The target is a bacterial protein containing a polymerase nucleotidyl transferase domain. Its site is mostly helical, with aromatic and aliphatic side chains lying among charged ones, many of them lysines.

Target sequence: MNKELIEKLKKLKPVLKEKFGIEEFAVFGSQVRDDFHKNSDIDIVLIKVAKKDYFNRLKAKYFLEKVLNVKVDLGYYDSMREIIKEEISKDIFYV

The starting design is a helical minibinder of 87 residues: SNESLEELMRNLEKVEKAMDFLMEELKKFKSPKEVRENIENLKRKSYRYMRERLGMSEKETEEVLRLLFENLDEMLTDQERKLREAQ

Predicted starting complex, target first:
């Protein structure tokens, strides 16, 4: 687990809520496992969003990439197929 | 990051304007096929808008262009899948 990333994301929670309406989110995949590298993408799933705006996800992605200096994937949890939800549950950390 | 929070928030406003520009351009097309046939022209128009009207640097423009058109490709792919499934 990339603890440095997790602590940075915890500090960003207020801004993500205030600016982008992201109330709950989680990290999954390589950043939660021990197989991440310096340039590994950050996989984030949005659990609760106050208002879905079709550009809101893209603005949050841009913000996070600039702050974290790494590529970020943002997906909506409620848009995932159930089999995918089951797979990511194995390597997920709620921030 | 290397940017102040104020600078980042100002850049987000430019990103929003670039998104709005692309969405207005997309209204000219009736299908995913038409959009794909015009994708390079849409990229050129979006690039020019960001550089000339929004005053974005070449690096910033390329980063936002990647963001916009990766998302557009995802949207088009999903629409094409739905059209195929409707047959």
């Amino acid at each position: 687990m990339n603890k440095e990333l997790i602590e940075k994301l915890k500090k960003l929670k207020p801004v993500l809520k205030e600016k982008f309406g992201i109330e709950e989110f989680a990290v999954f995949g390589s950043q939660v496992r021990d197989d991440f590298h310096k340039n590994s993408d950050i996989d984030i799933v949005l659990i609760k969003v106050a208002k879905k705006d079709y550009f809101n996800r893209l603005k949050a992605k841009y913000f996070l990439e600039k702050v974290l200096n790494v590529k970020v994937d943002l997906g909506y949890y409620d848009s995932m197929r159930e089999i995918i939800k089951e797979e990511i549950s194995k390597d997920i950390f709620y921030v | 990051s290397n940017e102040s929070l104020e600078e980042l928030m100002r850049n987000l406003e430019k990103v929003e304007k670039a998104m709005d520009f692309l969405m207005e351009e997309l209204k000219k097309f009736k299908s995913p096929k038409e959009v794909r046939e015009n994708i390079e022209n849409l990229k050129r128009k979006s690039y020019r808008y960001m550089r000339e009207r929004l005053g974005m640097s070449e690096k910033e423009t390329e980063e936002v262009l990647r963001l916009l058109f990766e998302n557009l490709d995802e949207m088009l792919t999903d629409q094409e899948r739905k059209l195929r499934e409707a047959q």

Structures and outcomes alike are computed, not measured, with each effect reflecting how a model rates the predicted interface.

The first trial makes the change E16P in the binder's first helix, and predicted affinity falls sharply. The glutamate forms a salt bridge with target K59, whereas the proline variant cannot be placed reliably on the target. Proline removes the charge and also lacks the amide hydrogen that a helix needs for its backbone hydrogen bonds, so either loss may be responsible. The starting design remains the current lead.

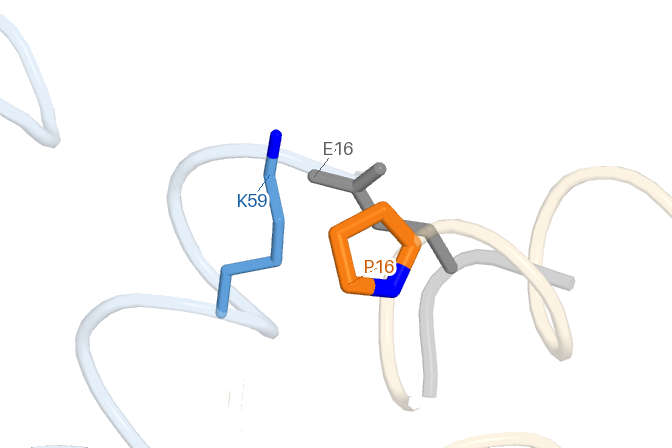
E16P beside target K59, with the old side chain in gray, the new one in orange and the target in blue. In every panel, a dashed line is a polar contact in that particular model; the text goes by what most predictions agree on, which may be fewer bonds.

E63Y, in the binder's third helix, comes out far ahead in the prediction. The glutamate offers a salt bridge to target K66. Tyrosine instead lies against target Y62 and K66 and forms a hydrogen bond with target E65, while binder E60 picks up a salt bridge to K66 and a hydrogen bond to Y62. The likely advantage is that the ring adds packing surface while a neighbor takes over the charge pairing. This variant becomes the current lead.

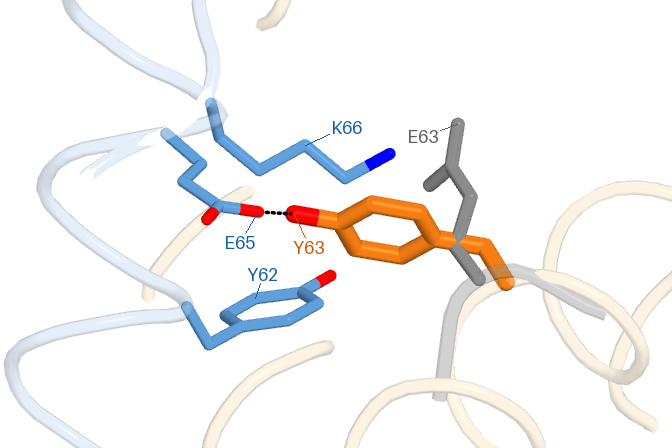
E63Y with target Y62, E65 and K66.

With E74D, in the fourth helix, predicted affinity is essentially unchanged. Aspartate is shorter than glutamate by a methylene group, yet it still pairs with target R57, suggesting that this salt bridge tolerates some variation in reach. The change is not kept.

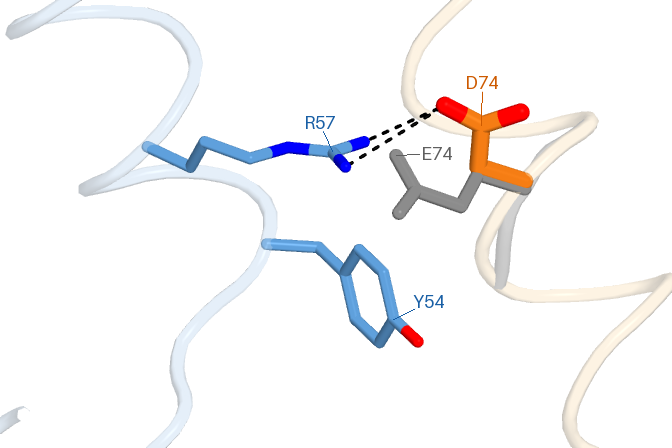
E74D near target Y54 and R57, with the old binder superimposed on the new pose.

L12I, in the first helix, performs on a par with the current lead in silico. Leucine sits among target F20, K59 and Y62, and its isomer keeps the latter two while exchanging F20 for F63. This largely aromatic patch appears to accept either hydrophobic shape. Leucine stays.

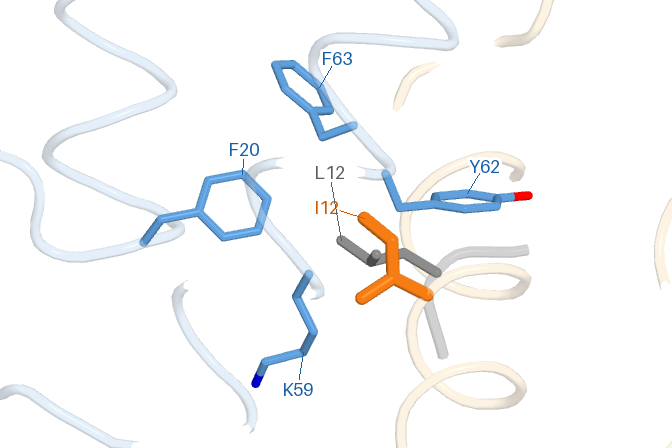
L12I among target F20, K59, Y62 and F63.

The adjacent change N11F is strongly disfavored by the calculation. Asparagine rests against target Y62, but with phenylalanine the model finds no dependable arrangement of the two proteins. Although aromatic rings often pack well together, there may be too little room for one here. The contacts do not establish the cause.

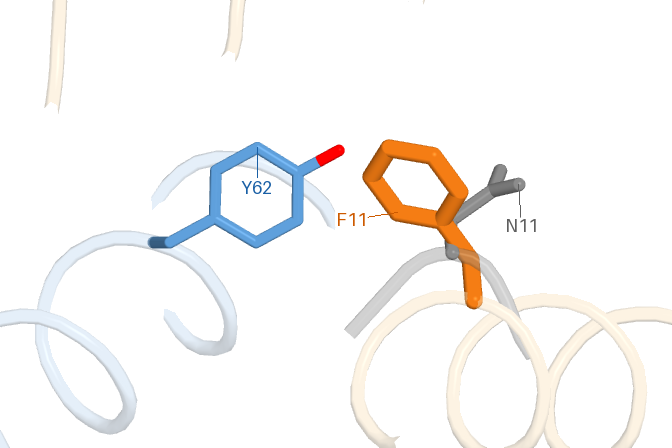
N11F next to target Y62.

L12E is expected to give a much weaker binder. Where leucine nestles against target F20, K59 and Y62, glutamate leaves the complex without a well-defined geometry. A nearby lysine might seem a good partner for an acid, but the cost of stripping water from a carboxylate among aromatic rings probably outweighs any attraction. Together with the isoleucine result, this points to a need for nonpolar character at binder position 12.

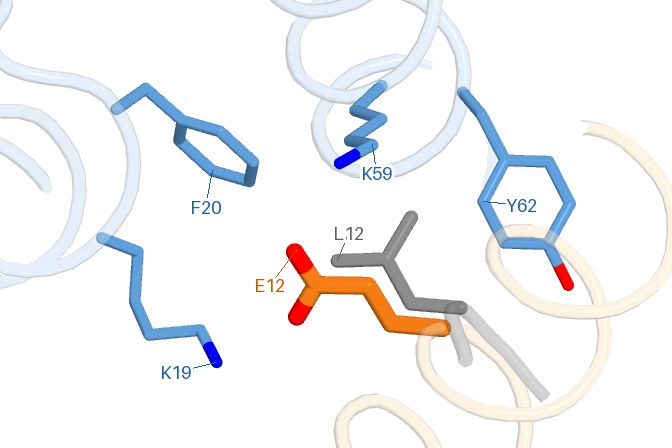
L12E with target K19, F20, K59 and Y62.

In the third helix, E60G comes out behind in the prediction. The glutamate makes a hydrogen bond to target Y62 and a salt bridge to target K66, and glycine replaces neither. These polar links seem to be worth having, although the flexibility of glycine may also destabilize the helix.

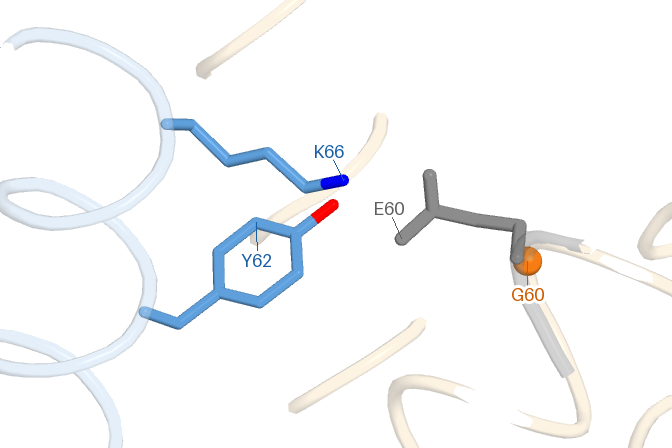
E60G beside target Y62 and K66.

M23K, in the first helix, outperforms the current lead in silico. Both methionine and lysine touch target F55, as the long hydrocarbon stem of lysine allows. The differences arise elsewhere: binder L22 and L68 now meet F55, and L68 gains a backbone hydrogen bond with target Y54. The benefit may therefore come from better seating of the surrounding surface. M23K is carried forward with E63Y in the current lead.

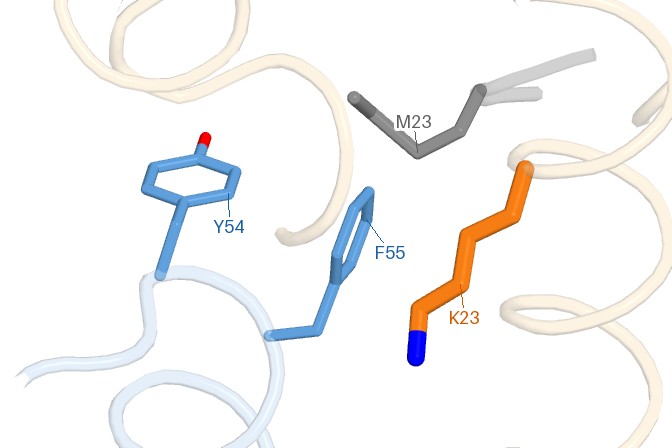
M23K with target Y54 and F55.

Y63R makes predicted affinity fall. Arginine still lies along target Y62 and K66, but it gives up the tyrosine's hydrogen bond to target E65 and brings a positive charge close to K66. Contacts also shift around target Y54, and binder L68 leaves target F55. Repulsion and the missing hydrogen bond plausibly explain why a similarly large side chain does less well. Tyrosine is retained.

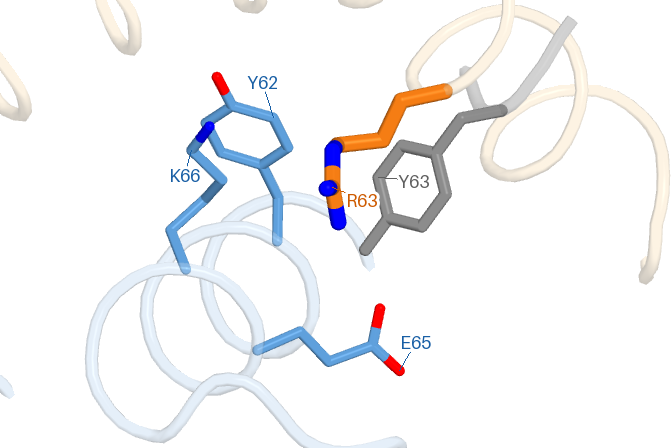
Y63R with target Y62, E65 and K66.

K23H comes out about level in the prediction. Unlike lysine, histidine has no persistent contact with target F55 or any other target residue, and binder R81 now approaches the like charge of target K51. Since neither difference carries an evident cost, direct packing from binder position 23 seems dispensable. The current lead keeps lysine.

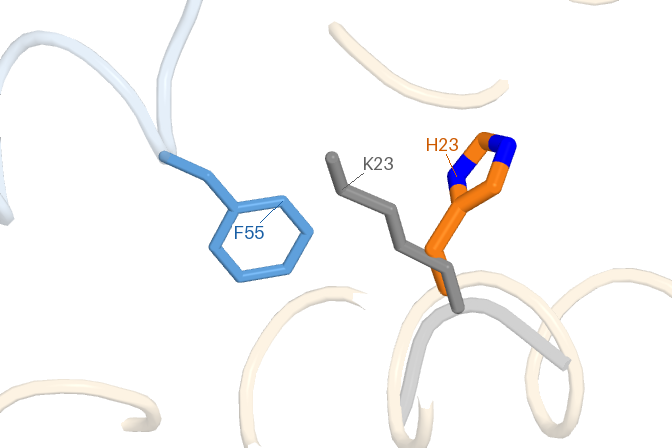
K23H and target F55.

D78T, in the fourth helix, underperforms in silico. The aspartate leans on target Y54 and accepts a hydrogen bond from its backbone, despite lying near the negative charge of target D53. Threonine holds no lasting contact, and binder V64, E74 and M75 lose packing against the target's aromatic rings. New contacts from binder N71 and L72 to target Y54 apparently do not compensate, nor does relief of the charge repulsion.

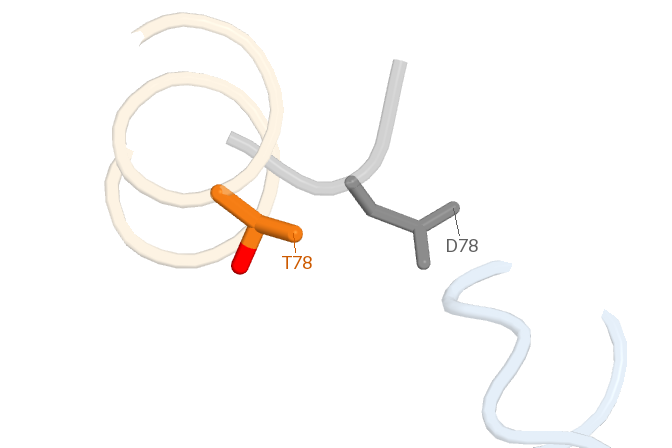
D78T, with the old binder superimposed on the new pose and no target residue near enough to draw.

The change L68W, in the third helix, lowers predicted affinity steeply. The backbone hydrogen bond with target Y54 survives, but tryptophan meets target L58 where leucine meets target F55. Binder L67 loses its own contact with L58, and binder D78 loses its hydrogen bond to the Y54 backbone. The bulky indole seems to disturb a fit that several residues share.

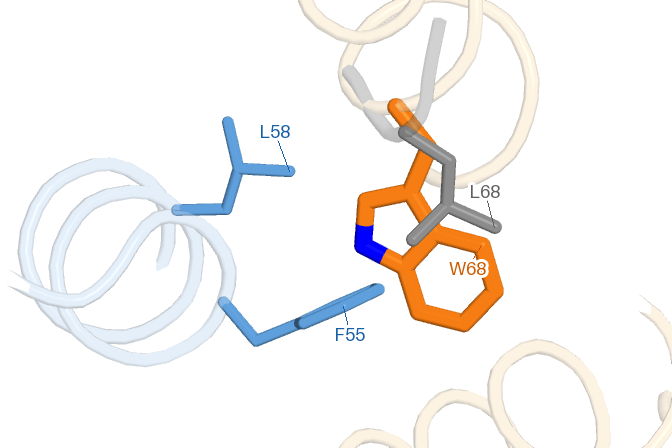
L68W with target F55 and L58.

K82G, in the fourth helix, is disfavored by the calculation. Lysine lies against target D53 and forms a salt bridge with it, and glycine does neither. Binder E74 and M75 also lose packing against target Y54 and F55, respectively. The lost charge pair is a likely cause, perhaps compounded by a more flexible helix.

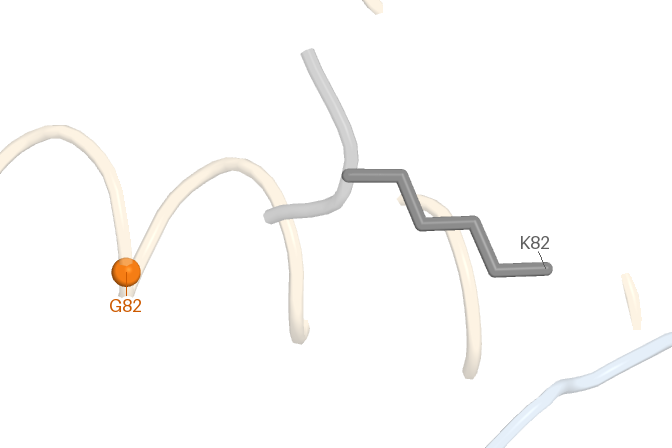
K82G, with the old binder overlaid on the new pose and no target residue within drawing range.

E74D, now made on the E63Y+M23K background, again leaves predicted affinity about where it is. Both acids touch target Y54 and pair with target R57, which supports the inference that their difference in length matters little. Glutamate remains in place.

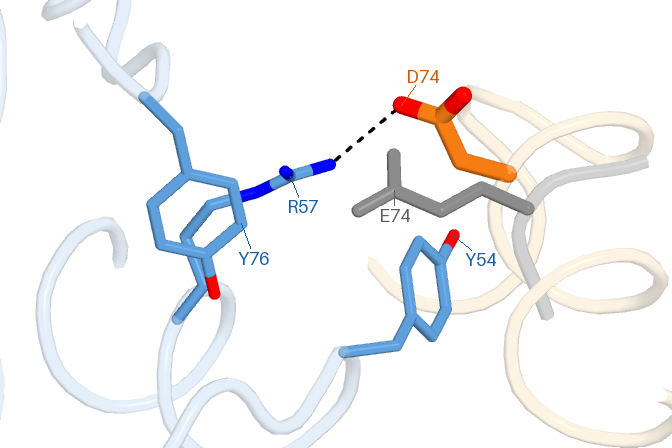
E74D with target Y54, R57 and Y76.

K23S comes out far behind in the prediction. Serine still touches target F55, but binder L22 and L68 lose that ring, and L68 loses its backbone hydrogen bond with target Y54. These are the same contacts that appear when lysine replaces methionine. Because histidine fares as well as lysine without a stable contact to F55, binder position 23 probably acts through the seating of other residues, though the contacts do not reveal how.

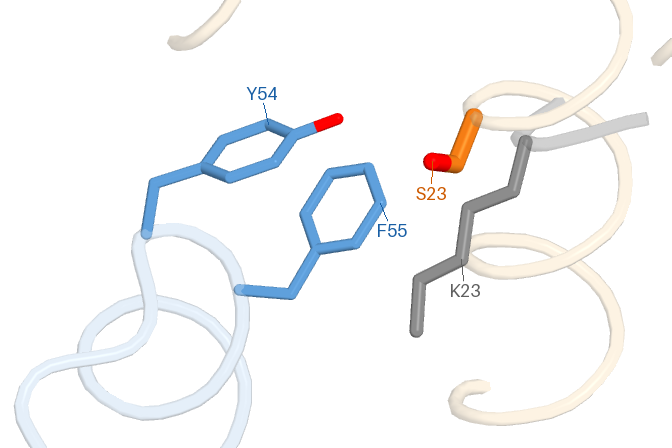
K23S with target Y54 and F55.

The calculation is largely indifferent to E70Q, in the third helix. Glutamate lies against target K61 and forms a salt bridge with it, whereas the neutral glutamine rests on target L58. Either that bridge contributes little or the new packing offsets its loss. The change is not adopted.

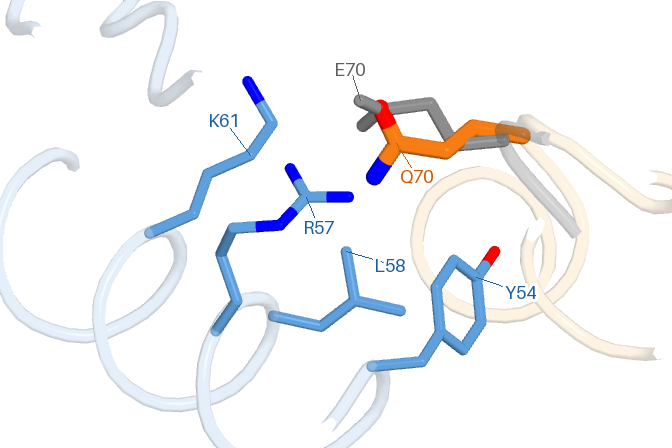
E70Q with target Y54, R57, L58 and K61.

E74K underperforms by a wide margin in silico. The glutamate's packing against target Y54 and salt bridge with target R57 both vanish, and lysine finds no regular partner. The disturbance spreads, with binder L22 leaving target F55 and binder L68 losing its hydrogen bond to Y54. Given that aspartate is tolerated, reversal of the charge facing the arginine is the likely cause.

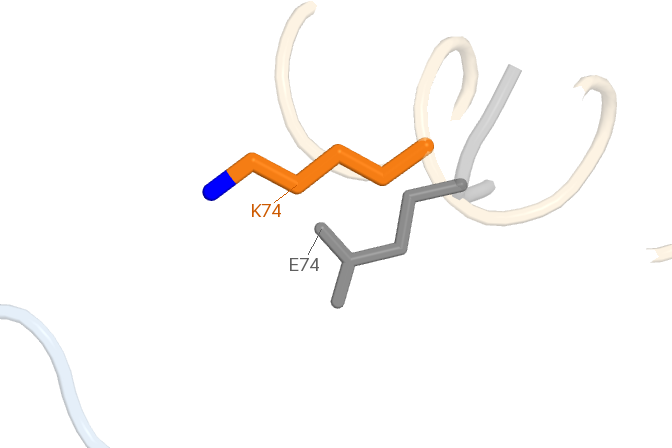
E74K, with the old binder superimposed on the new pose and no target residue close enough to show.

The E70H variant is expected to be a weaker binder. Histidine gives up the glutamate's interactions with target K61 and, unlike glutamine, settles on nothing in their place. Binder L22 and L68 also come away from target F55, with L68 moving to target L58. Loss of charge alone cannot account for this, since glutamine is neutral too, so the shorter, stiffer ring may simply fit less well.

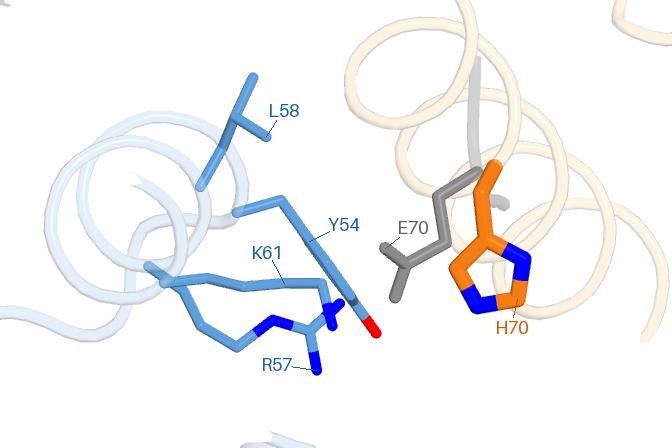
E70H with target Y54, R57, L58 and K61.

The best design of the series is E63Y+M23K, which comes out far ahead of the start in the prediction and has a confidently modelled interface.

Final sequence: SNESLEELMRNLEKVEKAMDFLKEELKKFKSPKEVRENIENLKRKSYRYMRERLGMSEKETEYVLRLLFENLDEMLTDQERKLREAQ

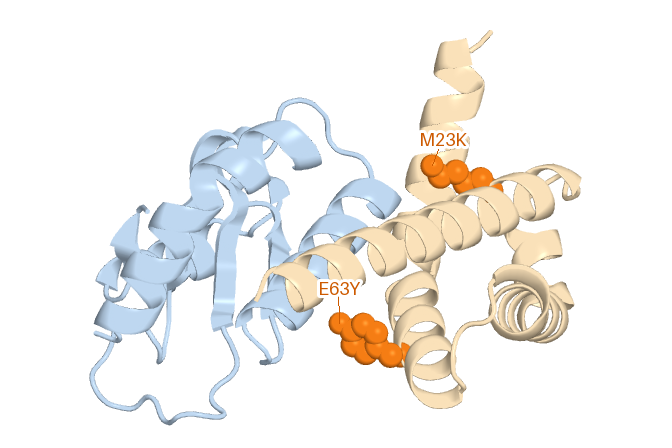
The whole final complex, with the target in pale blue, the binder in pale orange and the side chains that differ from the start as orange spheres.

Against this target, the predictions favor a hydrophobic center bordered by complementary charges. Binder L8, L12, V15, M19, L22, V64, L67, L68 and M75 cover the surface formed by target F20, Y54, F55, L58, Y62 and F63, although only L12 and L68 are tested directly. Binder position 12 accepts leucine or isoleucine, and position 68 prefers leucine to tryptophan. At position 63 the favored residue is tyrosine, which combines packing with a hydrogen bond to target E65. Position 23 does best with a sizable polar side chain, lysine or histidine, apparently through its influence on other contacts.

Around that center, the calculation favors an acid of either length at binder position 74 facing target R57, glutamate at 60 facing target Y62 and K66, aspartate at 78 for the backbone of target Y54, and lysine at 82 facing target D53. Position 70 takes glutamate or glutamine. The largest predicted penalties come from proline at 16, a negative charge at 12, a positive charge at 74, bulky rings at 11 or 68, and serine at 23. Glycine at 60 or 82, arginine at 63, histidine at 70 and threonine at 78 are also disfavored, though less severely.